User: The target is thiamine-phosphate synthase from Bacillales.

Target sequence: MFKKPSIYFIMGTANVKDEEPLTVLEDALQAGITHFQLREKGKGALVGSELVAFAQACKRLCKIYGVPFIVNDDVELALSVQADGIHLGQGDWKEGVKEVITSKGMVLGRSVHTMHEAKDAIRSGADYLGVGSVFPTLTKPDAEHEVGASTSLIRELHERFPNIPVIGIGGIEPSNVHVVWEAGATGVAVISCICKTSERREVISKLSPPLKIERRAR

Starting minibinder: SEEVRRAYRKQFLNLGRIVKRYFMREYGMTEEEAKAELLRVFKGDRDFPLYDTFTDEEVRAIVAEV

Expert: All structures and binding effects here come from computation, not measurement.

User: What does Q11V do to the binder?

Expert: It is predicted to impair binding. Q11, in the binder's first helix, rests against target A53 and F54, whereas valine reaches only A53. Binder I18 also loses target L61, although binder F48 gains target R60. Valine's branching next to the backbone may suit this helical site poorly. The starting design remains the running best.

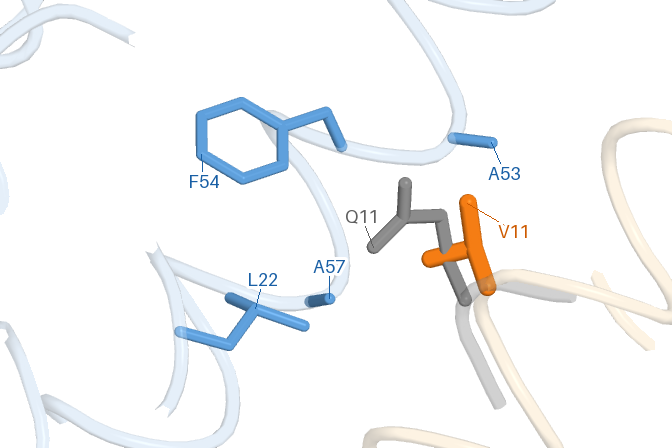
Q11V near target L22, A53, F54 and A57, with the old side chain gray, the new one orange and target residues blue. These views use one predicted model apiece and draw its polar contacts as dashes; the discussion ignores those that don't recur across predictions.

User: What about E3R+F48Y?

Expert: The predicted effect is strongly negative. Beforehand, binder E3 grazes target S49, and F48, in a binder loop, lies against target Q56. One mutation reverses a charge and the other adds a hydroxyl, but the variant cannot be placed reliably on the target, and their effects cannot be separated.

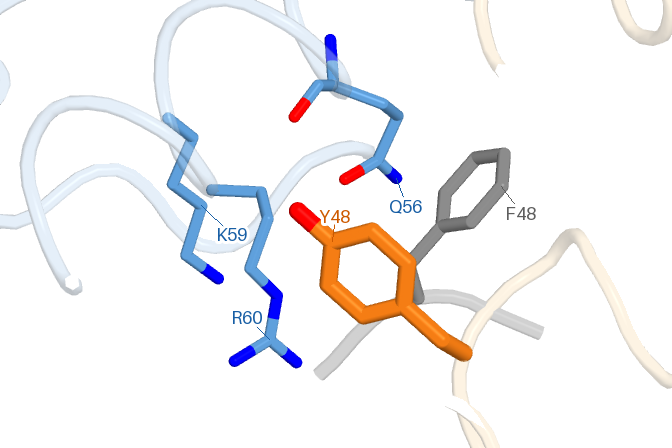
F48Y near target Q56, K59 and R60, with the variant overlaid on the earlier pose.

User: And L15Y+I18R?

Expert: This variant is expected to be a much weaker binder. In the running best, L15 nestles against target A57, R60 and L61, and I18 against target L22, E26 and L61. The new contacts are uncertain, but a bulky ring and a charged side chain may fit this largely nonpolar patch badly.

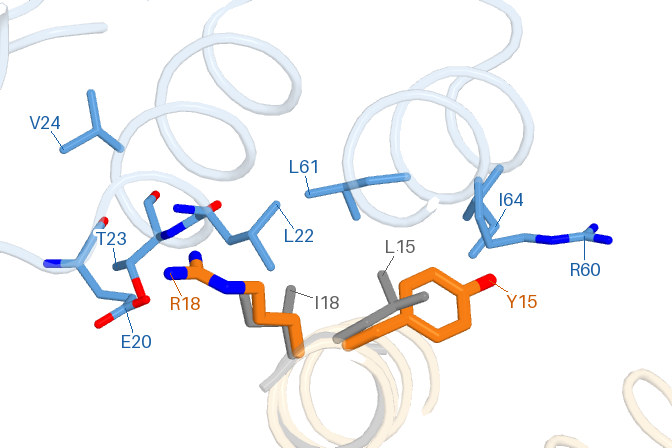
L15Y+I18R overlaid on the earlier pose, near target E20, L22, T23, V24, R60, L61 and I64.

User: How does T53I fare?

Expert: It is predicted to improve binding and becomes the running best. Neither threonine nor isoleucine at this binder loop position touches the target consistently. Elsewhere, binder Y8 gains packing and a hydrogen bond with target Q56, and binder F42 meets target R60, while binder V4 loses its packing against target S49. The benefit seems indirect, perhaps through how the loop settles.

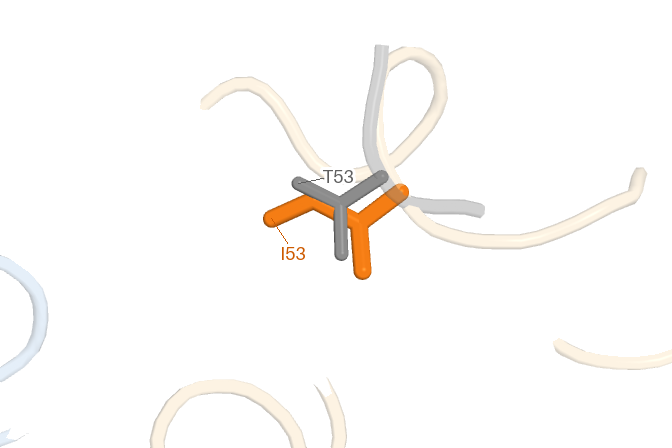
T53I, with no target residue close enough to draw.

User: With T53I in place, what does F48D do?

Expert: It is predicted to be roughly neutral. The phenylalanine now lies against target Q56, A57 and R60, and aspartate instead forms salt bridges with target K59 and R60. Binder V4, Y8 and F12 gain packing, but Y8 loses its hydrogen bond, and binder F42 and D45 lose packing against target R60. The gains and losses may cancel, and F48 stays.

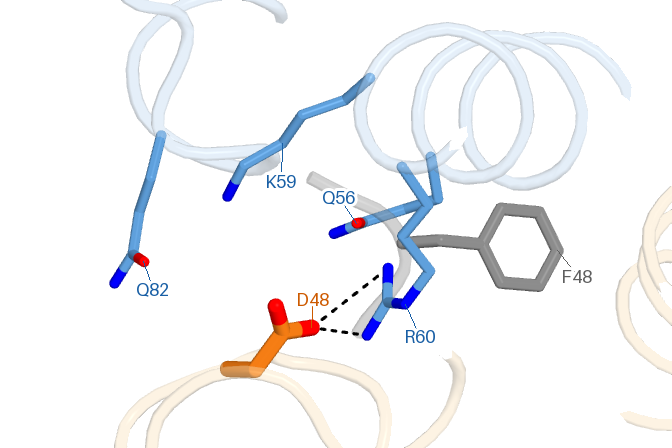
F48D near target Q56, K59, R60 and Q82, with the old binder overlaid on the new pose.

User: What happens with E3L?

Expert: The variant is predicted to bind far worse. Both side chains only brush target S49, so local contacts don't explain it. Farther away, binder Y8 loses its hydrogen bond, binder F42 leaves target R60, and binder D47 loses a salt bridge with target K59, though binder D45 gains one with target K63. Glutamate may help stabilize the start of the first helix, where negative charge is generally favorable.

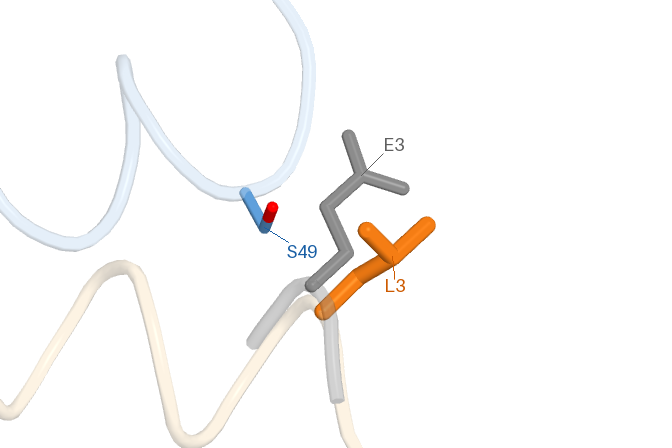
E3L beside target S49.

User: How about Y8V?

Expert: This mutation is predicted to be deleterious. Tyrosine reaches from the first helix to target A53 and Q56, hydrogen bonding to the latter. Valine touches target E50 and A53 instead. Binder Q11 gains hydrogen bonds to the target backbone, but binder F42 and D47 lose contact with target R60 and K59, respectively. Tyrosine's reach and hydroxyl probably both matter.

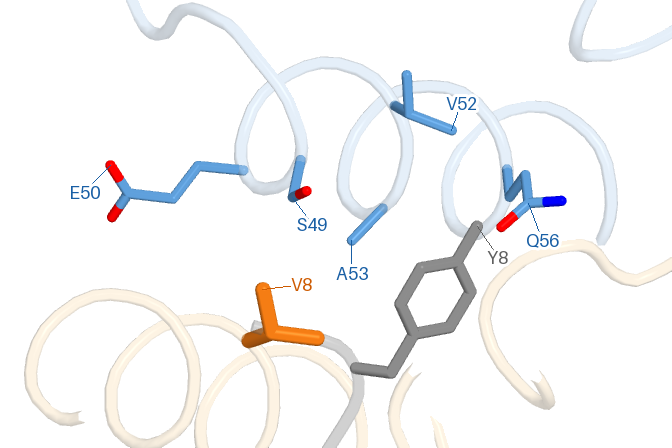
Y8V near target S49, E50, V52, A53 and Q56.

User: What comes of E3S+R25L?

Expert: The pair is predicted to impair binding severely. Binder R25 ordinarily forms a salt bridge with target E26 and a hydrogen bond with target Y65, which leucine's side chain cannot do. However, no dependable pose emerges, and replacing binder E3 is already costly in E3L, so either mutation could be responsible.

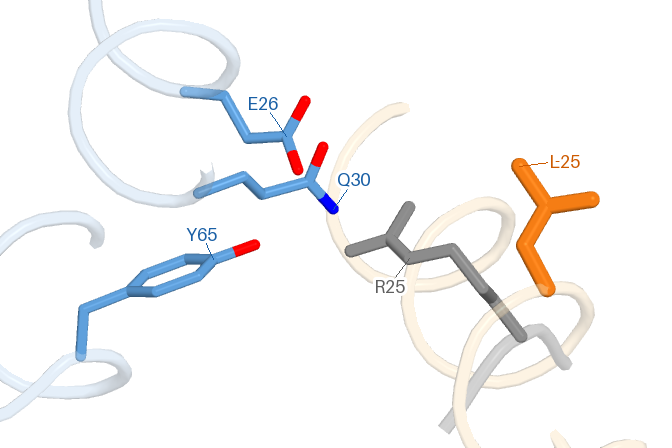
R25L near target E26, Q30 and Y65.

User: And I18F?

Expert: A much weaker binder is expected. Isoleucine fits among target L22, E26 and L61, while the phenylalanine variant has no clear placement. Both residues are hydrophobic, which suggests that this site also selects for size and shape.

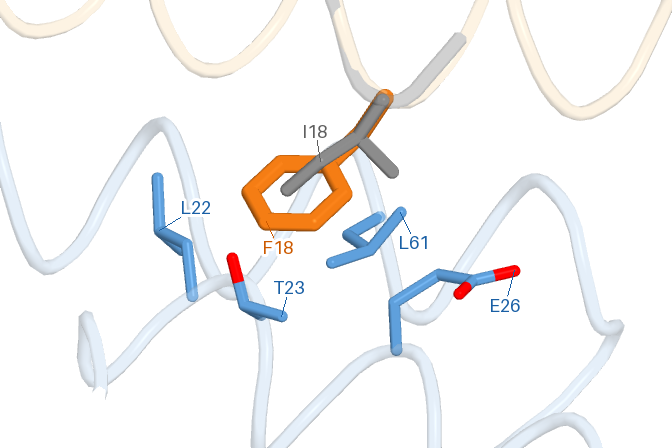
I18F overlaid on the earlier pose, near target L22, T23, E26 and L61.

User: What does Q11S+D56E do?

Expert: The predicted effect is positive, so both join T53I in the running best. Serine keeps contact with target A53, and binder N14 gains a hydrogen bond to target E20. Position 56, in the binder's third helix, makes no lasting target contact with either side chain. Like valine, serine gives up packing against target F54, so that loss alone is unlikely to explain Q11V. A small polar residue may fit better here, but neither mutation can be credited separately.

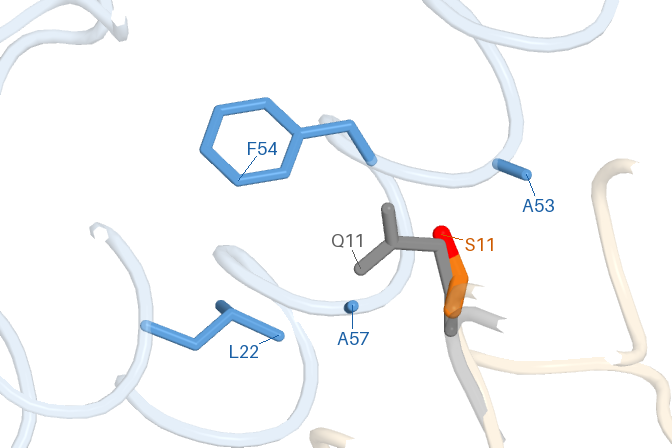
Q11S near target L22, A53, F54 and A57.

User: How does V4L fare on that background?

Expert: It is predicted to bind worse, so V4 stays. Valine and leucine alike only skim target S49, and binder S11 gains a hydrogen bond to the backbone of target A53. These contacts leave the decline unexplained.

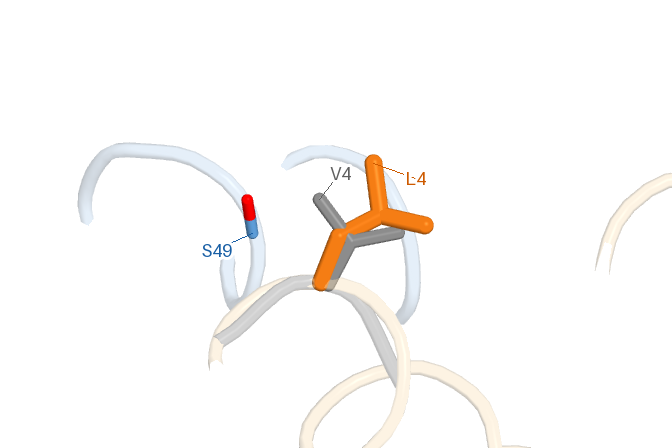
V4L beside target S49.

User: What about R25S+D45E?

Expert: The combination is predicted to be highly deleterious. In the running best, R25 engages target E26 and Y65, while loop residue D45 lies against target R60 and forms a salt bridge with it. Serine lacks arginine's charge and reach, and glutamate extends aspartate's charge outward. Either could disturb a pairing, but the variant's pose is too uncertain to tell.

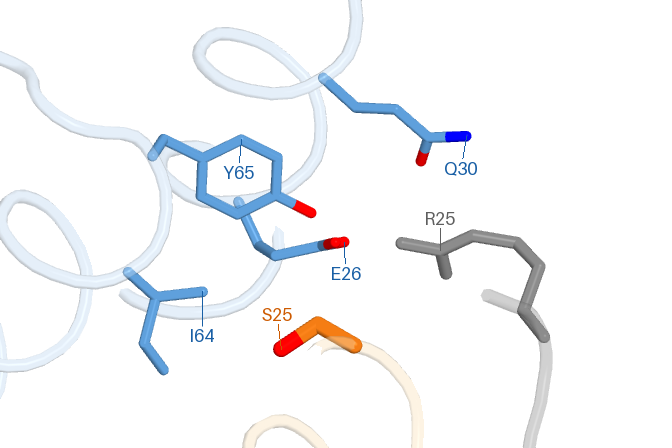
R25S overlaid on the earlier pose, near target E26, Q30, I64 and Y65.

User: And D45N?

Expert: Its predicted effect is strongly negative. Asparagine is about the size of aspartate but lacks the charge that pairs with target R60. Losing that salt bridge is a plausible cause, though there is no trustworthy pose to confirm it.

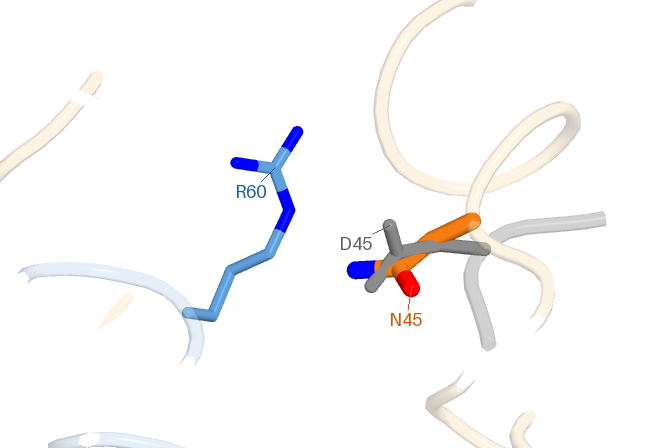
D45N overlaid on the earlier pose, beside target R60.

User: What happens with I18K?

Expert: It is predicted to bind far worse. Isoleucine sits against target L22, E26 and L61, and with lysine the binder finds no convincing position. Although target E26 offers an opposite charge, the two leucines probably call for a compact nonpolar partner, consistent with I18F and the variant containing I18R.

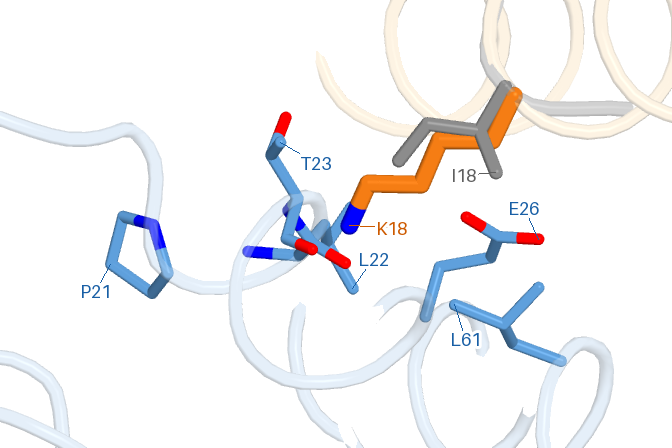
I18K overlaid on the earlier pose, near target P21, L22, T23, E26 and L61.

User: How about N14P?

Expert: It is predicted to be beneficial and is carried forward. Asparagine's hydrogen bond to target E20 gives way to proline packing against target E20 and L22. Binder K10 also gains a salt bridge with target E50, and binder S11 a hydrogen bond to the backbone of target F54. Proline often disrupts helices, but here its ring may supply useful nonpolar contact and adjust how the first helix sits.

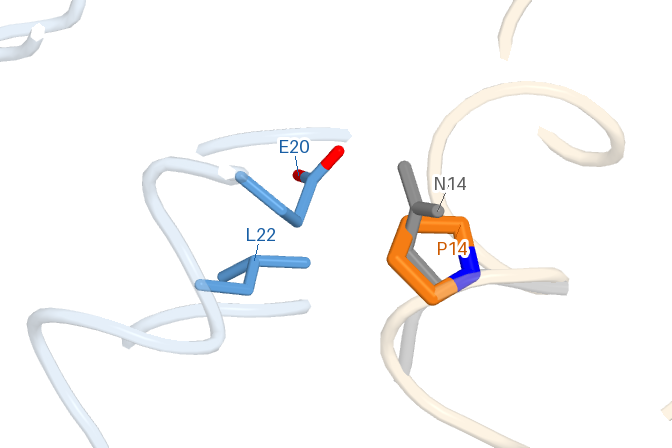
N14P near target E20 and L22.

User: Which design is best overall?

Expert: The one carrying Q11S+N14P+T53I+D56E, which is predicted to bind far better than the start and has a confidently modelled interface.

Its sequence: SEEVRRAYRKSFLPLGRIVKRYFMREYGMTEEEAKAELLRVFKGDRDFPLYDIFTEEEVRAIVAEV

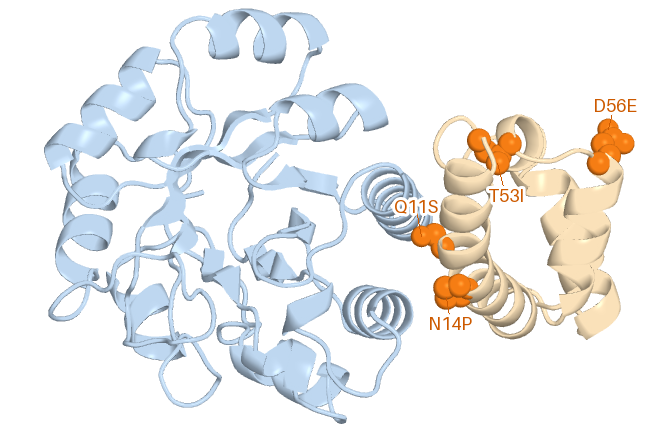
The final complex, with the target pale blue, the binder pale orange and side chains that differ from the start as orange spheres.

User: What does this target want from a binder?

Expert: The predictions favor a helix with a well-fitted hydrophobic face: binder P14, L15 and I18 over target L22, A57 and L61, and binder V19 and Y22 against target I64. Around it, they favor polar partners: binder Y8 for target Q56, K10 for target E50, and R25 for target E26 and Y65. Serine suits binder position 11, at least alongside D56E.

In the binder's loop, they favor acidic D45 and D47 facing the target's basic K59, R60 and K63. Binder position 48 accepts phenylalanine or aspartate, and position 53 prefers isoleucine to threonine despite lying off the interface.

They disfavor aromatic or positively charged residues at binder position 18, removing the charge at 45, and valine at 8 or 11. Even the binder's peripheral E3 and V4 appear worth keeping, so slight contact does not make a position free to change.